Client: The target is a stress-response A/B barrel domain-containing protein from a Gammaproteobacteria bacterium: MHNSINLYLRNIMKTLNKYIAILIIIGFVTPSGYAEEFVNEKPVYHVVLIWLKTYRNEMRVNKIINASKELKNIPGVLEVSTGKVLRSSRVIVDDTFDVSIIIKFASKEYLKDYLVHPIHIKIANEVIKPLANKITVYDTIIQE

The starting design is an 86-residue minibinder: MLEELLKMSVQELFRFARELIKREYDKGNALALEYNKRVYKVLDNNVDLEEIREKLAKIIAEALEDIKSGKKSKKGKGKKLKEEPI

Predicted starting complex, target first:
């Protein structure tokens, strides 16, 4: 083999390596890849219970509920469900909180992104925390 | 004890009462149901926050005294407590 043939083959290999890197990037955006990734991720419920500083203050409950509507705009949020406590004299029911916020996320990774998202941080710091005496959070991975 | 409870807000007393009642219920103390009925009677029958505060504090003080003394369980009610559905 001549040196010119060996140089030719080496240049082809450099070009092929460059295109292999490009094909890998393209493969990450294929519909099959996205579908498999979504199927393998489990949704998360993020359950927030809020005890207000004030007793039976409907205006403050509604302020939290209304502000929480913006949380649906955060990527990976599938649903935001807010509620007022349902009073119950049943002993096993904890009815001492005032407001619930239940958020369904597409995955635990989306929950992680949510926690640092500017919309969430603003609502948490400017609306919820100033009104809250206590906040408890439960995160669960949805099972079939 | 009552003096310290009277320093608490209504929502603090309500939470404390319900947590105490749940703990006693889990132990099988039938008096948990009696305290719980009294708590909800106070909340349902009163609109004045100071009146609610004072009445909740008194219920809690009585419950804590009864627990300290180790009395007040009626045997029939203890069995009924374990049947609360989820």

Where does it sit?

Consultant: Mainly against two target loops, Lys53 to Arg56 and Arg87 to Thr96, beside the strand residues Trp51, Asn133 and Lys134. The binder contributes chiefly helices 2 and 3 and its tail. Every structure and effect on binding here comes from computation rather than experiment.

Client: The first design changes binder glutamine 11 to threonine, lysine 41 to aspartate, isoleucine 60 to alanine and isoleucine 86 to valine. Gln11, on helix 2, grazes target Leu52, Thr54 and Tyr55, and Ile86 grazes target Arg90 and Ile92. The others make no lasting contact. Is it predicted to be a stronger binder or a weaker one?

Consultant: Stronger, by prediction, so it becomes the incumbent, the design that further mutations build on. Thr11 rests against target Asn133, which gains hydrogen bonds from binder Glu12 and Arg15, although binder Arg18 loses its salt bridge to target Asp95. The shorter threonine may let helix 2 settle better, but no mutation is isolated.

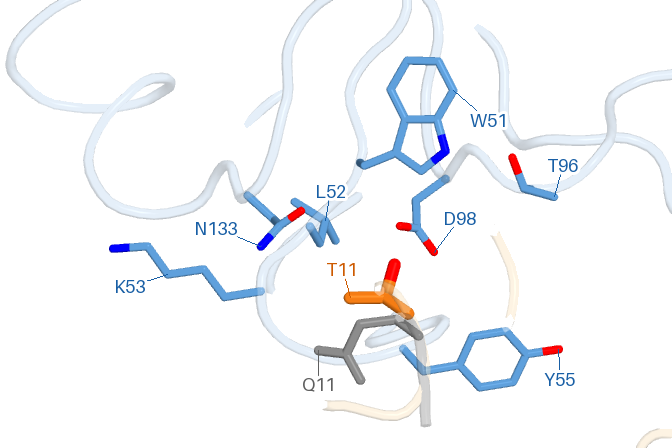
Glutamine 11 to threonine, old side chain gray and new orange, with target residues including Trp51, Tyr55 and Asn133 in blue. Only one of the repeated predictions is pictured each time, with dashes for its possible hydrogen bonds; some don't hold up in repeat predictions, and the text doesn't count them.

Client: Next are valine 10 to isoleucine, glutamate 12 to leucine, arginine 15 to glutamate and tyrosine 40 to serine. On the target, Val10 touches Tyr55, Glu12 and Arg15 bond to Asn133, and Tyr40 bonds to Ser88 and Asp95. What happens to computed affinity?

Consultant: It is predicted to fall sharply, and no reliable bound arrangement emerges. Removing hydrogen-bonding groups from both helices is a plausible cause.

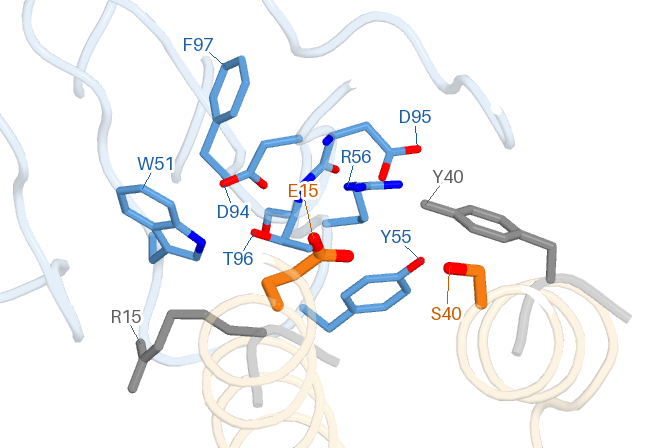
Tyrosine 40 to serine and arginine 15 to glutamate, overlaid on the earlier pose near target Trp51 and Asp95.

Client: Do leucine 31 to isoleucine, on helix 3, and valine 47 to threonine, in the following loop, improve modelled binding? Neither original residue steadily touches the target.

Consultant: Yes, an improvement is predicted, and both are carried forward. The new residues make no steady contact either, so the contacts don't explain the gain.

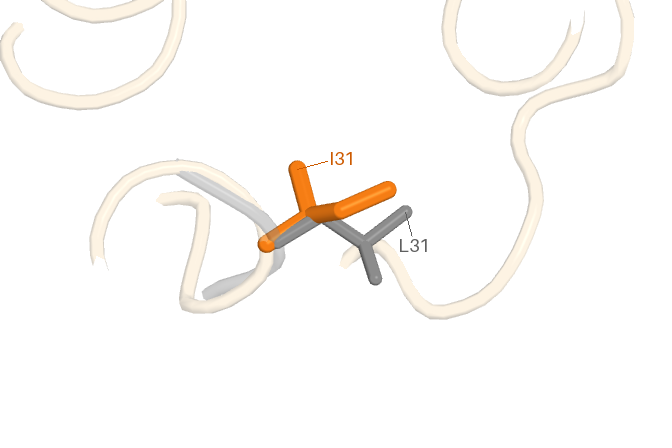
Leucine 31 to isoleucine, with no target residue near enough to draw.

Client: Would threonine 11 to glutamine, arginine 18 to lysine, arginine 53 to lysine and valine 86 to isoleucine be expected to raise or lower binding? Thr11 now meets target Trp51 and hydrogen-bonds to the backbone of Leu52 and Tyr55. Arg18 bonds to the target backbone at Val91 and Val93. The other two contribute little contact.

Consultant: Lower it, the predictions say. Gln11 trades the backbone bonds for one to target Asn133, which loses its bonds to binder Glu12 and Arg15. Lys18 holds target Val93 but not Val91. Glutamine may compete with its neighbours, and lysine lacks arginine's broad hydrogen-bonding head.

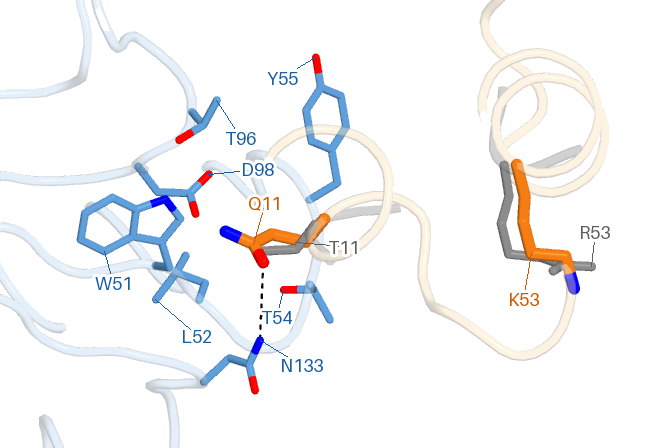
Threonine 11 to glutamine and arginine 53 to lysine, with target Trp51, Leu52, Tyr55 and Asn133.

Client: Consider valine 10 to tryptophan, asparagine 36 to valine, tyrosine 40 to leucine and glutamate 84 to glutamine. Val10 touches target Tyr55, Asn36 and Tyr40 bond to the target backbone at Ser89 and Ser88, and Glu84 pairs with target Arg90. Is it predicted to be stronger or weaker than the incumbent?

Consultant: Far weaker in the modelling, with no dependable placement. Valine and leucine side chains cannot hydrogen-bond, which may release helix 3, though the added bulk and lost charge could also matter.

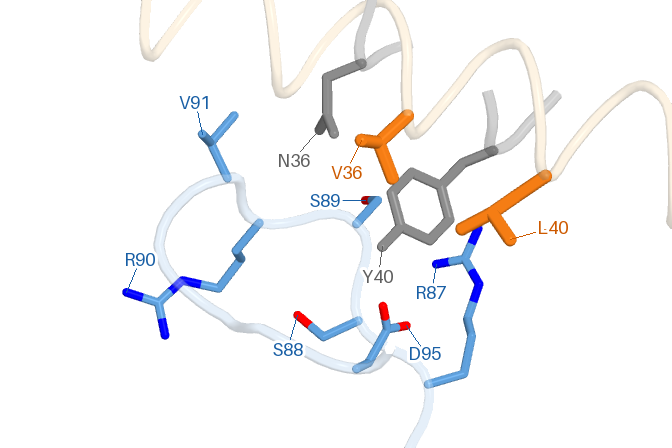
Tyrosine 40 to leucine and asparagine 36 to valine, overlaid on the earlier pose beside target Ser88, Ser89 and Asp95.

Client: What do valine 10 to leucine, threonine 11 to leucine, phenylalanine 14 to tyrosine and leucine 49 to arginine do to modelled affinity? All four originals touch target Tyr55, Leu49 only lightly.

Consultant: They greatly reduce predicted affinity and leave the binder's position uncertain. Larger side chains may crowd target Tyr55, and leucine cannot supply threonine's hydroxyl.

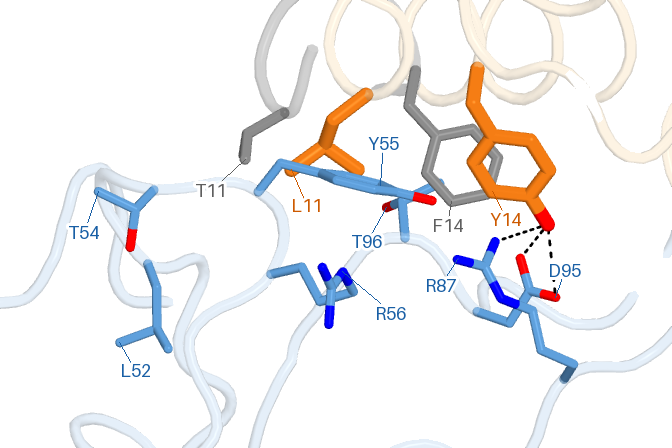
Threonine 11 to leucine and phenylalanine 14 to tyrosine, near target Leu52, Tyr55 and Asp95.

Client: Is there an improvement from threonine 11 to aspartate, lysine 27 to asparagine, asparagine 36 to glutamine and valine 42 to isoleucine? Thr11 and Asn36 bond to the target backbone, while the others lack steady contacts.

Consultant: No, a large computed regression. Gln36 preserves the bond to target Ser89, but Asp11 only brushes target Leu52, Lys53 and Asn133, and binder Glu12 and Arg15 lose their Asn133 bonds. Aspartate is the likeliest culprit, since its charge is costly to bury.

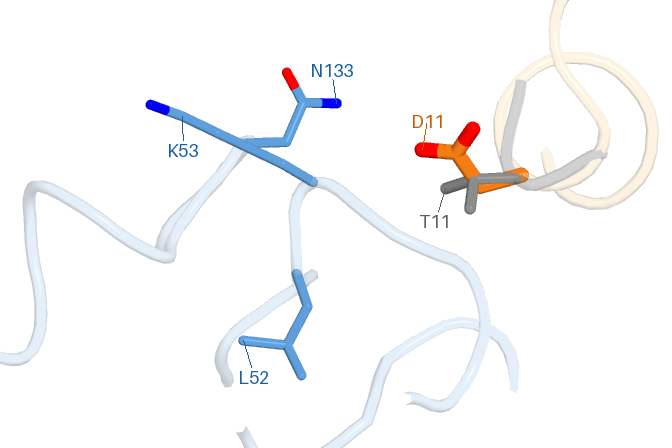
Threonine 11 to aspartate, with the old binder overlaid on the new pose near target Leu52, Lys53 and Asn133.

Client: Take glutamate 12 to alanine, arginine 15 to proline, arginine 18 to glutamate and aspartate 44 to glutamate. The first two bond to target Asn133, Arg18 to target Val91 and Val93, and Asp44 pairs with target Arg87. Would predicted binding rise or fall?

Consultant: It is expected to fall steeply, and no trustworthy complex results. Proline may disrupt helix 2, and Glu18 would bring negative charge near target Asp94 and Asp95.

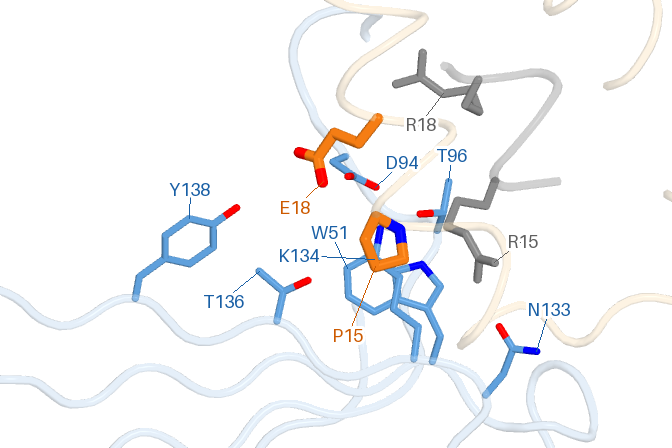
Arginine 18 to glutamate and arginine 15 to proline, overlaid on the earlier pose near target Trp51, Asp94 and Asn133.

Client: Is phenylalanine 14 to histidine alone expected to make a stronger binder or a weaker one? Phe14, on helix 2, lies against target Tyr55, Asp95 and Thr96.

Consultant: A stronger one, as modelled, and the new incumbent. His14 keeps that packing and adds a hydrogen bond to target Tyr55. A smaller, polar ring seems to suit these polar surroundings.

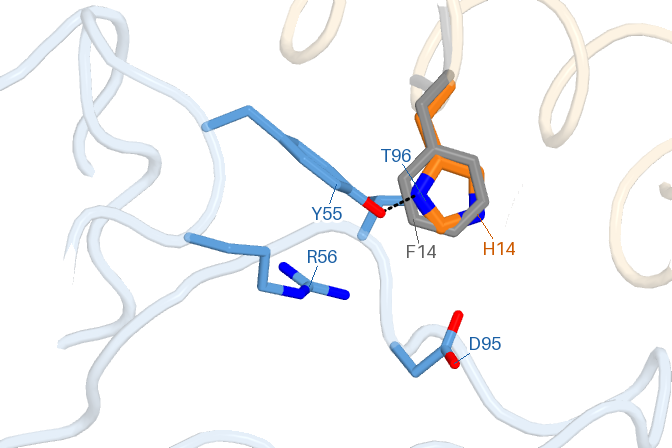
Phenylalanine 14 to histidine, among target Tyr55, Arg56, Asp95 and Thr96.

Client: How do arginine 15 to lysine and tyrosine 25 to asparagine affect predicted affinity? Arg15 lies against target Trp51 and Lys134 and bonds to Asn133, and Tyr25 touches target Val91.

Consultant: Computed affinity drops a long way. Asn25 still touches target Val91, and Lys15 meets target Trp51 and Thr96 but makes no Asn133 bond. Binder Thr11 also loses its backbone bonds. Positive charge alone may not suffice at 15, though losing the tyrosine ring could contribute.

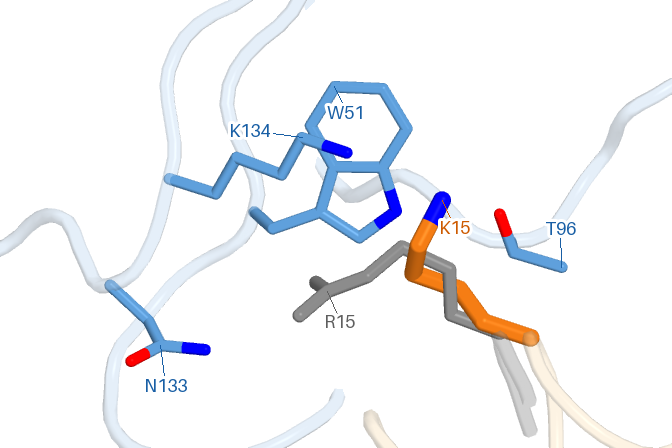
Arginine 15 to lysine, beside target Trp51, Thr96, Asn133 and Lys134.

Client: Next come serine 9 to threonine, arginine 15 to tyrosine, tyrosine 40 to glutamine and leucine 43 to aspartate. On the target, Ser9 skims Lys53, Arg15 bonds to Asn133, Tyr40 bonds to Ser88 and Asp95, and Leu43 touches Tyr55. An improvement?

Consultant: No, a severe predicted regression, without a credible docking position. The mutations may weaken both helices' anchors while putting a charge where leucine covers an aromatic ring.

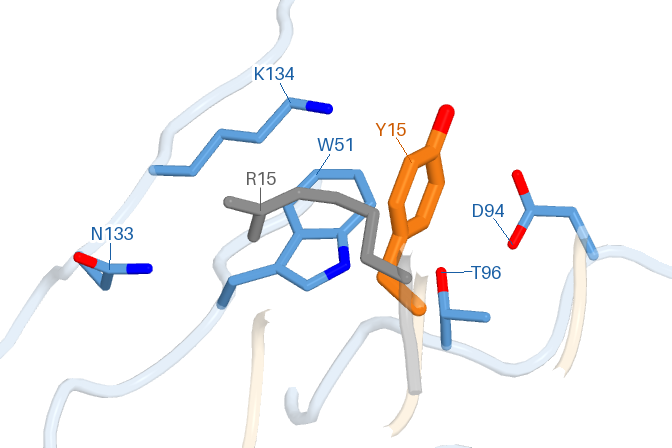
Arginine 15 to tyrosine, near target Trp51, Asn133 and Lys134.

Client: Would valine 10 to leucine with arginine 18 to glutamate be expected to raise or lower binding? Val10 touches target Tyr55, while Arg18 now bonds to target Val91 and lies along Asp94 and Thr96.

Consultant: Lower it greatly, by prediction. Leu10 keeps its contact, but Glu18 loses the backbone bond and sits near target Asp94 and Asp95. Repulsion between acids is the probable reason.

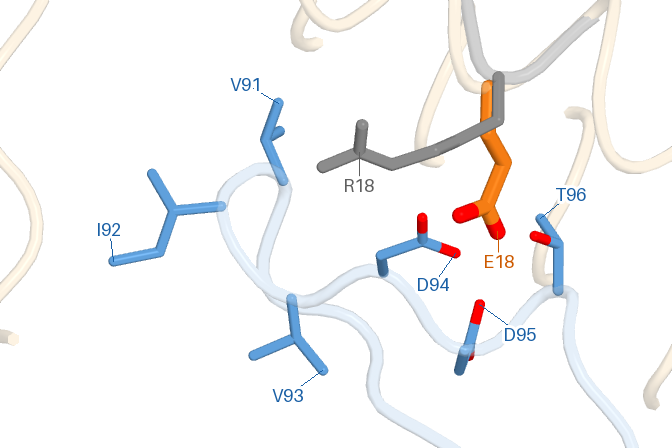
Arginine 18 to glutamate, against the target loop from Val91 to Thr96.

Client: And valine 86 to aspartate, at the tail's tip, where valine just skims target Arg90 and Ile92? Is it modelled as stronger or weaker?

Consultant: Neither. Predicted binding is about the same, so the incumbent keeps valine. Asp86 hydrogen-bonds to target Ser88, Ser89 and Arg90, but binder Glu84 loses its salt bridge, and Pro85 its hydrogen bond, to that arginine. The gains and losses appear to cancel.

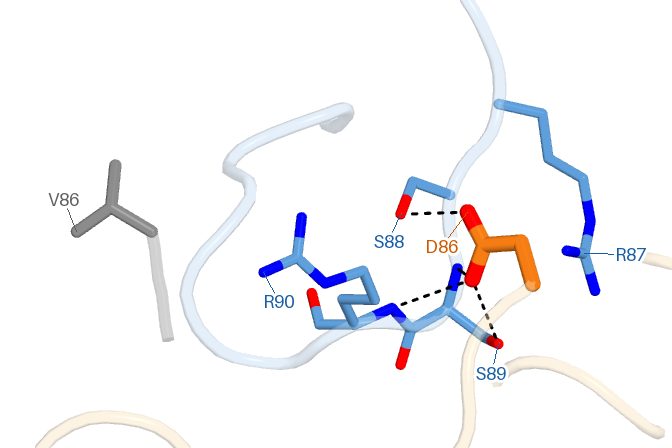
Valine 86 to aspartate, with the old binder overlaid on the new pose beside target Arg87 to Arg90.

Client: What does threonine 11 to tryptophan do to predicted affinity? Thr11 nestles against target Trp51 and Asn133 and bonds to the backbone of Leu52 and Tyr55.

Consultant: It sharply reduces modelled affinity. Trp11 spreads across target Trp51, Tyr55, Asn133 and Lys134, but the backbone bonds vanish, and binder Glu12, His14 and Arg15 each lose an interaction. Extra bulk apparently spoils the neighbours' fit.

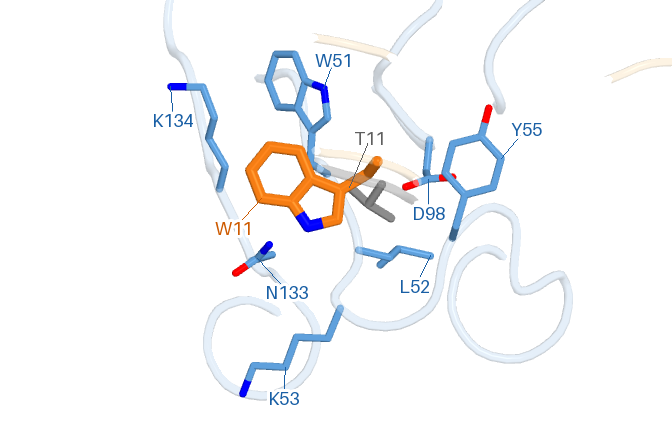
Threonine 11 to tryptophan, among target Trp51, Tyr55, Asn133 and Lys134.

Client: Do glutamate 12 to leucine and lysine 22 to glutamate improve computed binding? Glu12 bonds to target Asn133, and Lys22 lightly touches target Val91 and Ile92.

Consultant: No, a regression is predicted. Leu12 merely brushes target Asn133, which also loses its bond to binder Arg15, and Glu22 hardly reaches target Val91. Loss of that polar network may be responsible, though the charge reversal isn't excluded.

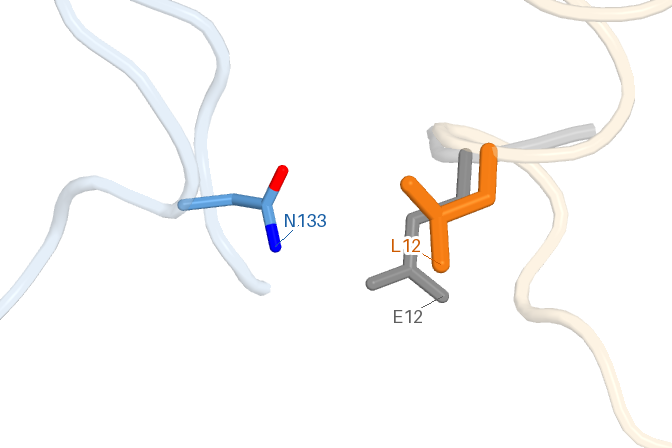
Glutamate 12 to leucine, beside target Asn133.

Client: Take threonine 11 to aspartate, histidine 14 to phenylalanine, arginine 18 to glutamine and aspartate 41 to arginine. Thr11 and His14 bond to target Tyr55, Arg18 bonds to target Val91, and Asp41 has no steady partner. Would modelled binding rise or fall?

Consultant: A steep fall is expected, with no convincing bound structure. Several hydrogen bonds along helix 2 are probably lost together.

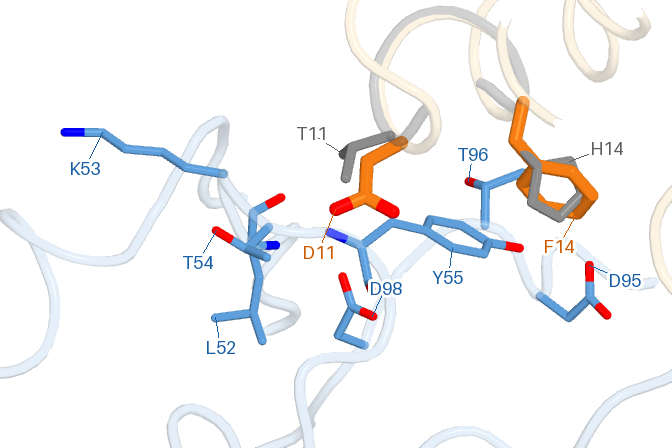
Threonine 11 to aspartate and histidine 14 to phenylalanine, overlaid on the earlier pose near target Leu52, Tyr55 and Asp95.

Client: What about arginine 18 to histidine, leucine 33 to tyrosine, asparagine 36 to leucine and leucine 49 to tyrosine? Arg18 and Asn36 bond to target Val91 and Ser89 respectively, while Leu33 grazes target Val91 and Leu49 target Tyr55. Is this design predicted to be stronger or weaker?

Consultant: Much weaker, as computed. His18 still bonds to the target backbone and Tyr33 meets target Val91, but Leu36 packs without a hydrogen bond and Tyr49 has no steady contact. Binder Thr11 also loses its bond to target Tyr55. Added packing seems not to repay the lost bonds.

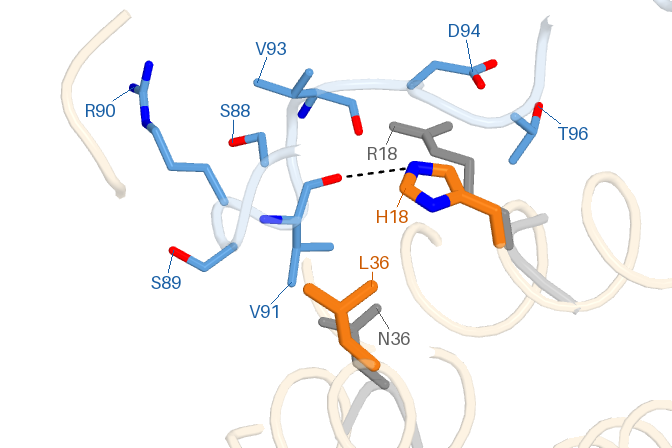
Arginine 18 to histidine and asparagine 36 to leucine, along target Ser89, Val91, Val93 and Asp94.

Client: Which design is best overall?

Consultant: The incumbent with His14, predicted to bind far better than the start: MLEELLKMSVTELHRFARELIKREYDKGNAIALEYNKRVYDVLDNNTDLEEIREKLAKIAAEALEDIKSGKKSKKGKGKKLKEEPV

It also carries Thr11, Ile31, Asp41, Thr47, Ala60 and Val86, and its interface is modelled with confidence.

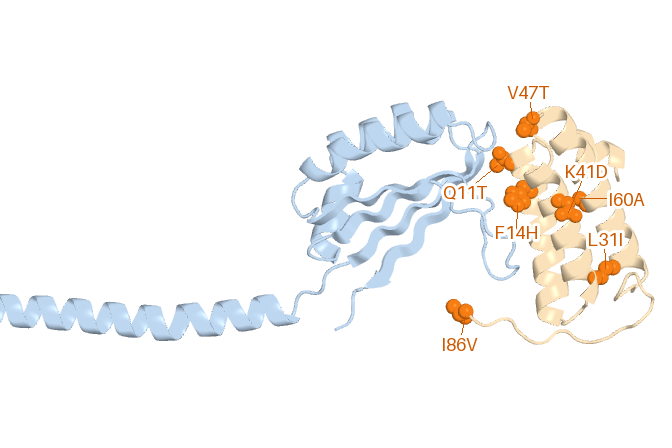
The final complex, with the target pale blue, the binder pale orange and side chains that differ from the start as orange spheres.

Client: So what does this target want from a binder?

Consultant: The predictions favor closely fitted hydrogen bonds along helix 2. That means a small, neutral threonine at 11 against the target backbone, histidine at 14 for target Tyr55, glutamate at 12 and arginine at 15 for target Asn133, and arginine at 18 beside target Asp94 and Asp95. On helix 3, they favor keeping Asn36 and Tyr40 against target Ser89 and Ser88. Binder Val10 and Leu43 cover target Tyr55, Ile21 and Tyr25 cover target Val91, and Asp44 and Glu84 pair with target Arg87 and Arg90.

They disfavor bulk or negative charge at 11, an acid at 18, replacing Arg15, and swapping hydrogen-bonding groups for hydrophobic ones. The evidence is cleanest at 11 and 14, where single mutations isolate the effect. The other preferences are inferred from contacts and combined mutations.